User: The target is a bacterial deoxyuridine 5'-triphosphate nucleotidohydrolase: MSPEDPRAPVLVPIQRQPGAQDLPLPERATPGSAGFDLHAAVTEETVLAPGARVLIPTGVSIAVPTGYEAQLRPRSGLALRHGIVLPNSPGTIDSDYRGEVKVILCNLGEEPFTVKRGDRIAQLVIAPVVYVEWVETTDLDDTQRGAGGFGHSGRRVRGVPVKETVKGSRGEES

The starting binder is this nanobody: EVQLVESGGGLVQAGGSLRLSCVASGISLKDRLMAWYRQPPGNERDWVATILRSATAYADSVKGRFTVSRDNAKNTLYLQMNSLEPEDTATYYCWDDLSKIWGQGTLVTVSS

The two are predicted to dock like this:
């Protein structure tokens, strides 16, 4: 039986920092959510001017088991309504990191955005990582797509000289 | 190559105790997410317990009676089973989450 059994959880130890006991642990927004809401652990309101970026503490540290990573992802509502992004999204937390989880926020909007203590500023996703062993080759197997990305197998894009450019370009960037 | 070998199963009277062992080779158990499962006769495998370092979690049916632990020096995972009941009769397997490898299993029979 595989660990797909819903009763076999992936254990992720989590620790609240001193002074963050008033904040909830990361929670799913709905039972079907892939991610857990992370809260800002700022001591004072932090204003993020247009074009600025800031590092926001979350008041928690986690111990991701080997074979997994944690990812910090933007919240779609903040991105759409306020232009708030994570410039390093997805922000990877490796299985050996034990520091406080911190979120880099950037304001791509046209108005200042205020971060208040307890605001949900990002989501945390736990994801499996695969073990990779590179096998170097001088000859990749052909596919229908080959080196012809960017609509090669799809509809023609108006104003783009697709056929000659795609065929002449091997996409050989080392 | 990764191998997990369970042992310690046997016949025991209801109310008794057993300790199962799972010896690992080809991996170090120190920082691994490990689990015990059991398969009752004629049924599917059920999750029993999970351990990561000092953190543990248990299925409701065994909570308070079973304890999972690890001895890193012996590279061995343990399942201490107390207050055994006939419904605990099953083949018990250890599982390594990272490698996706099962052990061969050890049979526990609890008689009334």
């Amino acid at each position: 039986m595989s660990p797909e059994d819903p009763r076999a959880p992936v254990l992720v130890p989590i620790q609240r920092q001193p002074g963050a006991q008033d904040l909830p642990l990361p929670e799913r927004a709905t039972p079907g959510s892939a991610g857990f809401d992370l809260h800002a652990a700022v001591t004072e309101e932090t204003v993020l001017a247009p074009g600025a970026r800031v590092l926001i503490p979350t008041g928690v540290s986690i111990a991701v088991p080997t074979g997994y990573e944690a990812q910090l992802r933007p919240r779609s509502g903040l991105a759409l309504r306020h232009g708030i992004v994570l410039p390093n999204s997805p922000g990877t937390i490796d299985s050996d990191y034990r520091g406080e989880v911190k979120v880099i926020l950037c304001n791509l909007g046209e108005e200042p955005f205020t971060v208040k203590r307890g605001d949900r500023i990002a989501q945390l996703v736990i994801a499996p990582v695969v073990y990779v062993e590179w096998v170097e080759t001088t000859d990749l197997d052909d596919t229908q797509r080959g080196a012809g990305g960017f609509g090669h197998s799809g509809r023609r894009v108006r104003g783009v000289p697709v056929k000659e450019t795609v065929k002449g370009s091997r996409g050989e960037e080392s | 190559e990764v191998q997990l070998v369970e042992s310690g199963g046997g016949l025991v009277q209801a109310g008794g105790s057993l300790r199962l062992s799972c010896v690992a080779s080809g991996i170090s158990l120190k920082d691994r997410l490990m689990a015990w499962y059991r398969q009752p006769p004629g049924n599917e495998r059920d999750w029993v317990a999970t351990i990561l370092r000092s953190a543990t979690a248990y299925a409701d049916s065994v909570k308070g009676r079973f304890t999972v632990s690890r001895d890193n020096a012996k590279n061995t995972l343990y399942l201490q089973m107390n207050s055994l009941e006939p419904e605990d009769t099953a083949t018990y397997y250890c599982w390594d989450d990272l490698s996706k490898i099962w052990g061969q299993g050890t049979l526990v029979t609890v008689s009334s």

How does it sit on the target?

Model: It covers a patch made mostly of loops. Binder framework residues Y37 and W47 lie against target R7 to P9, while L33 in CDR1 and T50, L52 and A57 in CDR2 surround target L11. In CDR3, D97 hydrogen-bonds to target Y68. Numbering is sequential along each chain and follows no antibody scheme. All structures and effects on binding here are computed, not measured.

User: The first trial is W95F/L98V in CDR3. W95 has no stable target contact, and L98 rests on target T66. Does this bind more tightly or more loosely than the parent, meaning the best design so far?

Model: Neither; it is predicted to bind about as well, so the parent stays. V98 still meets target T66, suggesting a smaller nonpolar side chain suffices, although binder A57 loses target L11.

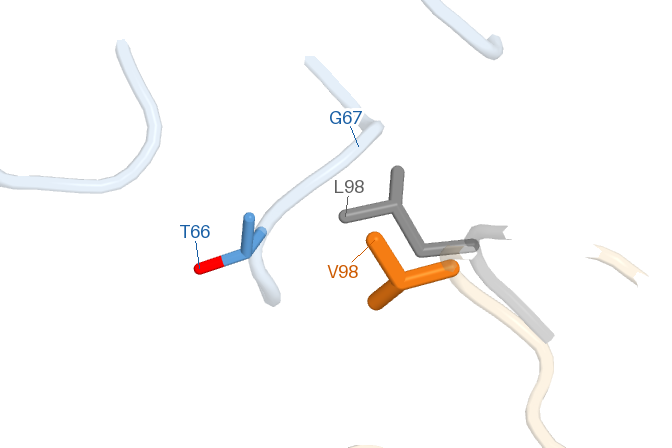
L98V beside target T66 and G67, with the old side chain gray, the new one orange and target residues blue. These views use one predicted model apiece and draw its polar contacts as dashes; only those that persist from model to model count as bonds in the text.

User: Binder L33 nestles against target V10, L11 and P65. True or false: with L33R, the binder no longer binds as well as the parent.

Model: True, predicted binding is far weaker. No reliable pose emerges, but a long, charged side chain probably suits this nonpolar patch poorly.

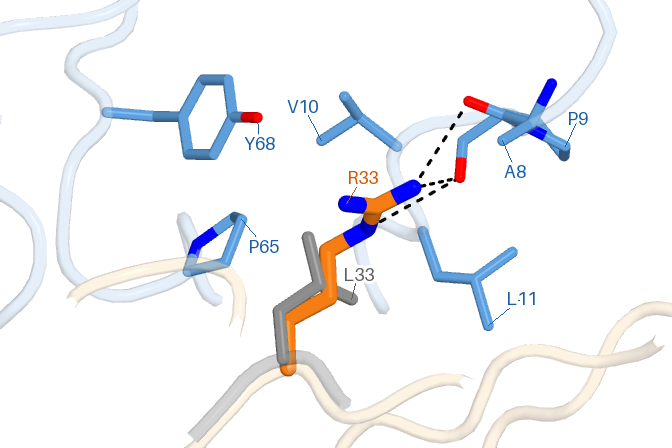
L33R with target A8 to L11, P65 and Y68.

User: L98F enlarges the binder residue touching target T66. Is it going to bind worse?

Model: No, about equally in the prediction, so it is not kept. F98 reaches target G67 and Y131 as well as T66, while binder A57 loses target L11. There seems to be room for a ring, but no net reward.

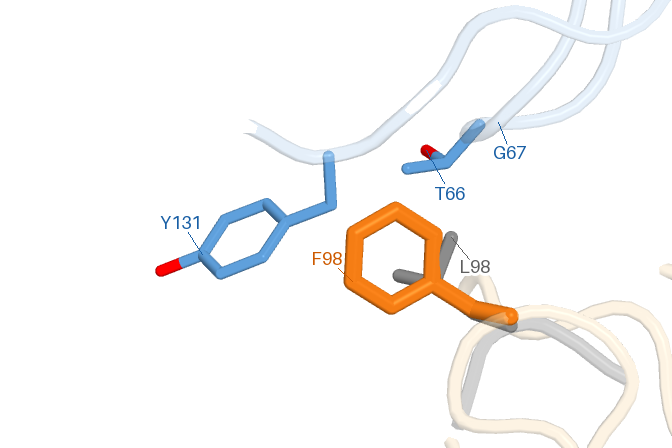
L98F with target T66, G67 and Y131.

User: L33F replaces the binder leucine against target V10, L11 and P65 with an aromatic residue. Should it be considered a downgrade?

Model: Yes, a large predicted downgrade, with no dependable pose. Being nonpolar is apparently not enough here, and the rigid ring may be too bulky.

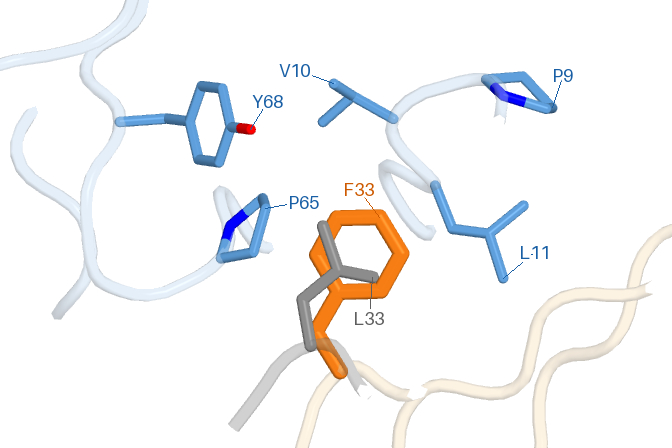
L33F with target P9 to L11, P65 and Y68.

User: Binder L52 contacts target L11, P13 and P65. How's binding affected by L52M?

Model: Positively, by prediction, and this becomes the parent. M52 keeps those contacts and adds target A63. Binder D31 gains backbone hydrogen bonds with target T66 and a salt bridge to target R98, though binder L33 loses target P65. Flexible methionine may let the loops settle differently.

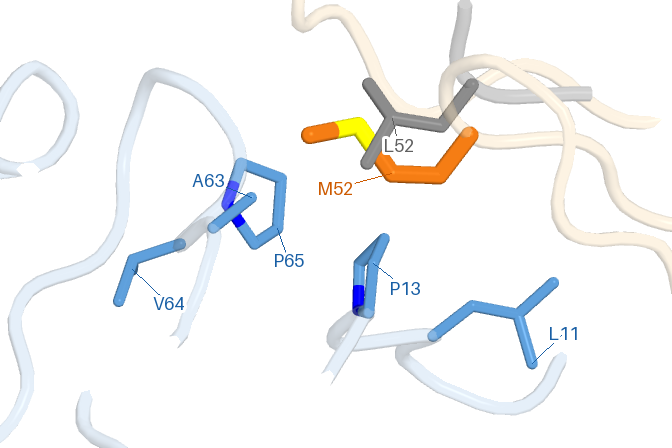
L52M with target L11, P13 and A63 to P65.

User: D31S changes that CDR1 partner of target T66 and R98. How does it stack up against the parent?

Model: Behind it on predicted binding. S31 preserves the backbone hydrogen bonds, but neutral serine cannot form the salt bridge, which likely explains the drop.

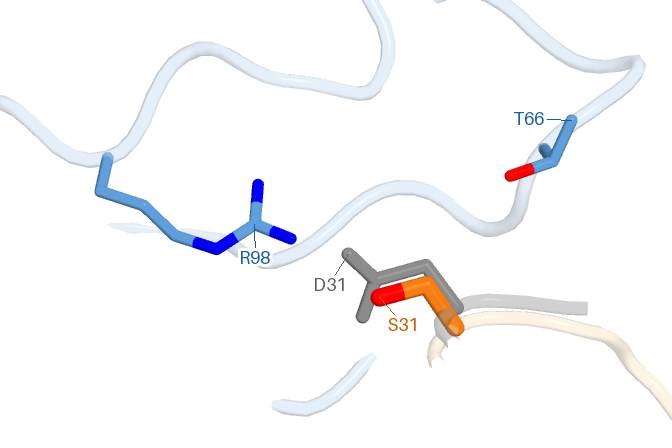
D31S with target T66 and R98.

User: Binder L33 now touches target V10 and L11, and binder M52 touches target L11, P13, A63 and P65. Does L33Q/M52H bind more tightly or more loosely?

Model: More loosely, as modelled. Both new residues hydrogen-bond to the backbone of target L11, and H52 lies against target P13 and P65. However, the nonpolar contacts of position 33 disappear, and binder D31 loses its salt bridge and a backbone hydrogen bond. This trial alone cannot divide the blame.

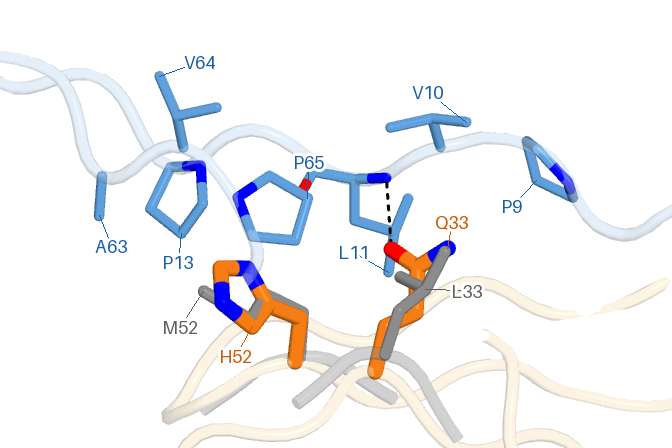
L33Q/M52H with target P9 to L11, P13 and A63 to P65.

User: In CDR1, R32 makes no lasting target contact, while L33 meets target V10 and L11. True or false: R32F/L33Q binds less well than the parent.

Model: True, it is expected to bind far less well. F32 reaches target T66, and Q33 touches target V10 and hydrogen-bonds to the target backbone at P9 and L11. Binder D31 again loses its salt bridge and a backbone hydrogen bond. The new bonds may not repay the cost of burying a polar amide, though either substitution could contribute.

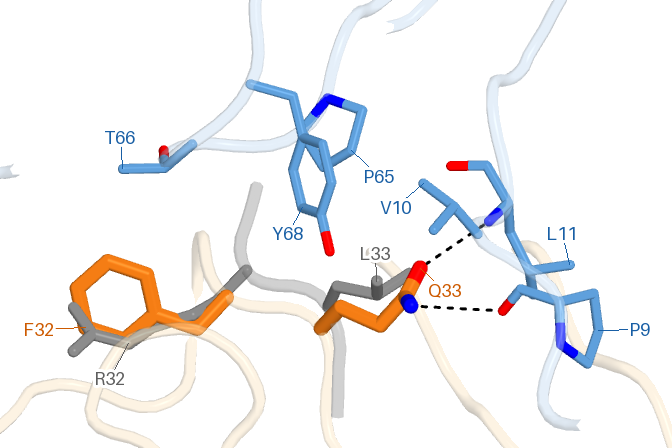
R32F/L33Q with target P9 to L11, P65, T66 and Y68.

User: D31S/L33Q alters the binder's links to target T66 and R98 and its packing against target V10 and L11. Is it going to bind worse?

Model: Yes, far worse by prediction. Q33 makes the same contacts as in the previous trial, S31 retains only a backbone hydrogen bond to target T66, and binder M52 loses target L11. Since D31S alone costs less, glutamine appears to add harm of its own.

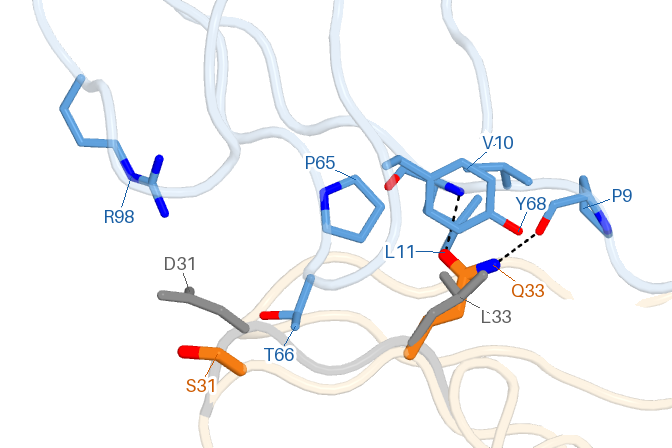
D31S/L33Q with target P9 to L11, P65, T66, Y68 and R98.

User: Binder R32 has no stable contact, and T56 in CDR2 only grazes target L11. Is R32F/T56S a downgrade?

Model: Yes, a severe one in the prediction. The variant has no reliable pose, and the sparse original contacts do not explain why.

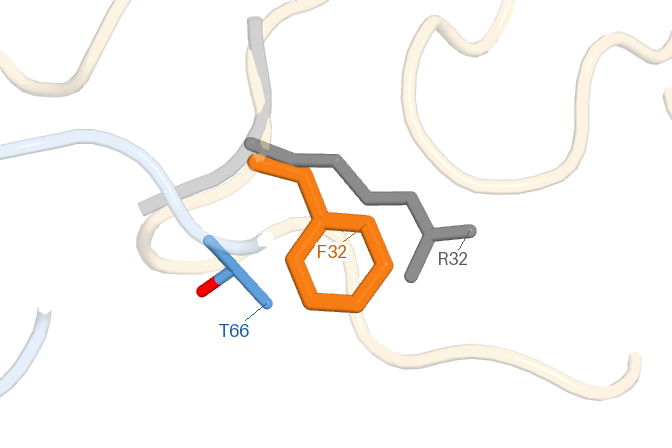
R32F with target T66.

User: Binder L33 rests on target V10 and L11, and R53 in CDR2 sits near target R98, another positive charge. How's binding affected by L33M/R53F?

Model: Negatively, as computed. M33 adds target P65 and Y68, and F53 meets target A63, but binder D31 loses its salt bridge and a backbone hydrogen bond. Those losses may outweigh the added packing and the relief from repulsion; neither substitution is isolated.

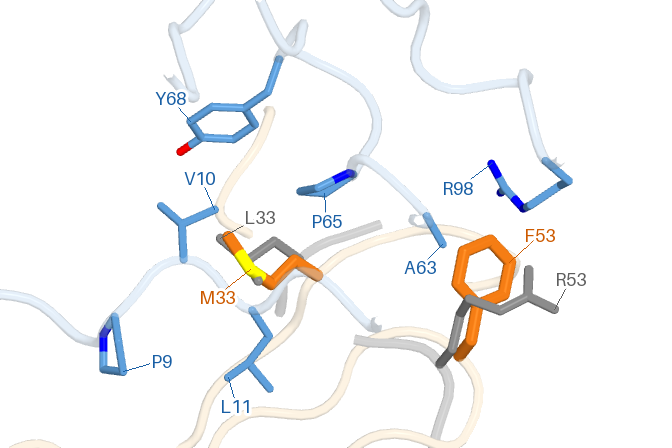
L33M/R53F with target P9 to L11, A63, P65, Y68 and R98.

User: Binder T50 lies against target L11. How does T50V stack up against the parent?

Model: Far behind on predicted binding, with no trustworthy pose. Valine merely swaps a hydroxyl for a methyl, and the original contact does not explain so large an effect.

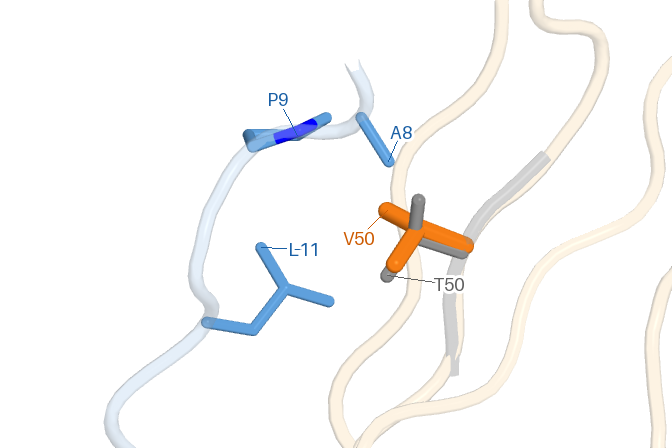
T50V laid onto the parent's pose, with target A8, P9 and L11.

User: In this parent, binder L98 touches target T66 and Y131. Does L98H bind more tightly or more loosely?

Model: More loosely, according to the prediction. H98 keeps target T66 but loses Y131. Since valine and phenylalanine are tolerated in the starting design, histidine's polarity is a likelier problem than its size.

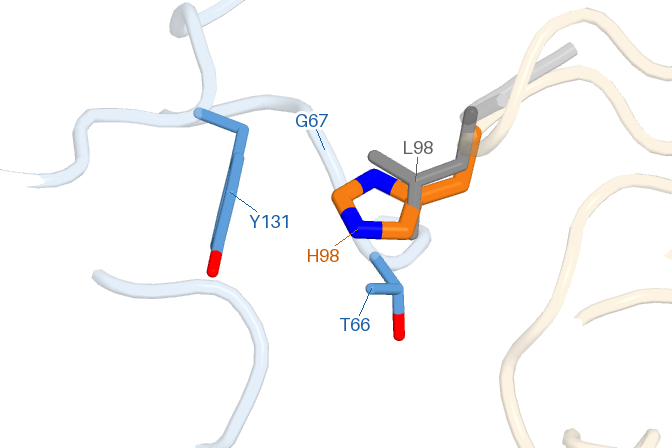
L98H with target T66, G67 and Y131.

User: Binder M52 contacts target L11, P13, A63 and P65. True or false: with M52H alone, the binder no longer binds as well.

Model: False; it is predicted to bind better and becomes the parent. H52 hydrogen-bonds to the backbone of target L11 and packs against target L11 and P65, while binder L33 regains target P65. These gains seem to outweigh the loss of binder D31's hydrogen bonds and salt bridge. This also points to glutamine as the liability in L33Q/M52H.

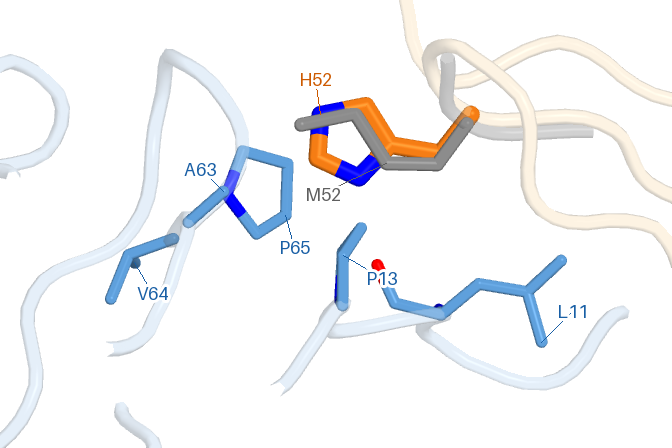
M52H with target L11, P13 and A63 to P65.

User: Binder T50 now meets target P9 and L11, and binder R53 remains near target R98. Is T50P/R53L going to bind worse?

Model: No, better by prediction, and both substitutions carry forward. P50 adds target A8, and L53 brushes target P13, A63 and R98, although binder A55 and A57 lose target L11. Proline may fit the target loop more snugly, and leucine removes a likely repulsion, but their contributions cannot be separated.

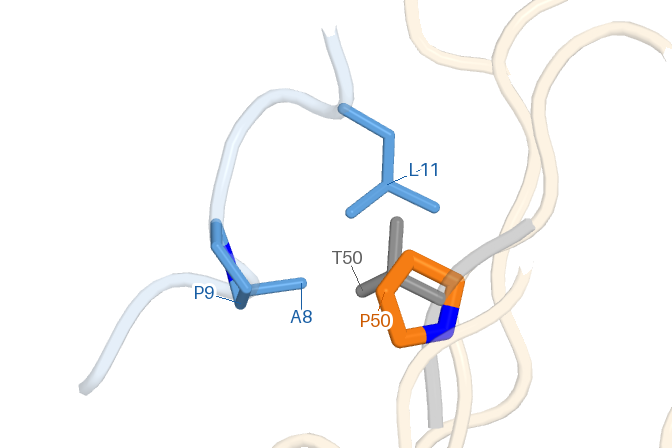
T50P with target A8, P9 and L11.

User: Binder L33 now sits against target V10, P65 and Y68, while binder T56 skims target L11. Should L33F/T56Y be considered a downgrade?

Model: Yes, a predicted downgrade. F33 keeps target V10 and P65 but loses Y68, and Y56 still only skims target L11. A poorly fitting ring at 33 would agree with the earlier L33F trial, though T56Y may contribute.

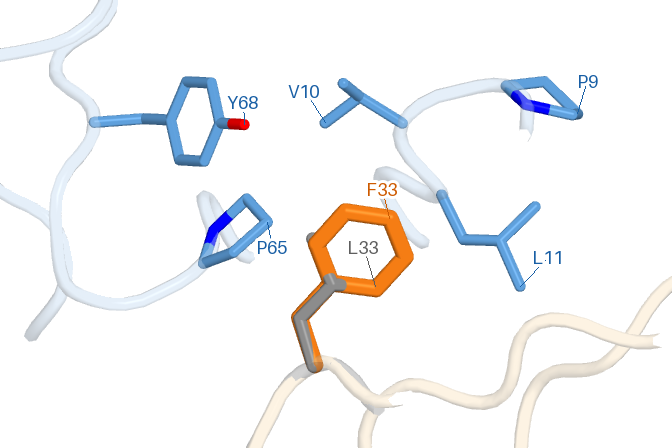
L33F with target P9 to L11, P65 and Y68.

User: Which design is best overall?

Model: The one carrying T50P/L52H/R53L, which has a confidently modelled interface and is predicted to bind far better than the start.

Its sequence is: EVQLVESGGGLVQAGGSLRLSCVASGISLKDRLMAWYRQPPGNERDWVAPIHLSATAYADSVKGRFTVSRDNAKNTLYLQMNSLEPEDTATYYCWDDLSKIWGQGTLVTVSS

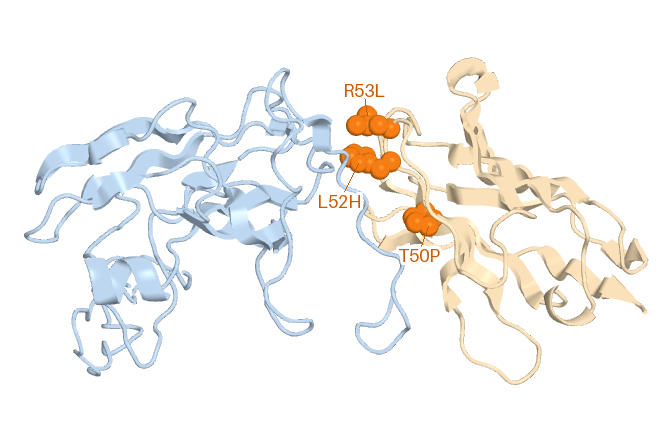
The whole final complex, with the target pale blue, the binder pale orange and side chains that differ from the start as orange spheres.

User: What does this target want from a binder?

Model: The predictions favor close packing along target R7 to L11 and P65 to Y68. On the binder, that means leucine at 33 for the nonpolar patch and histidine at 52 to combine packing with a hydrogen bond to the target backbone. Proline at 50 is favored together with uncharged leucine at 53, and position 98 accepts nonpolar side chains of several sizes. Binder Y37, W47 and D97 also carry the interface, though no trial varies them. The salt bridge from binder D31 appears useful alongside M52, but the best design does without it.

The predictions argue against arginine, glutamine or phenylalanine at 33, valine at 50, histidine at 98, both pairings containing R32F, and L33M/R53F. They also caution against trusting a new contact or hydrogen bond without checking what it displaces.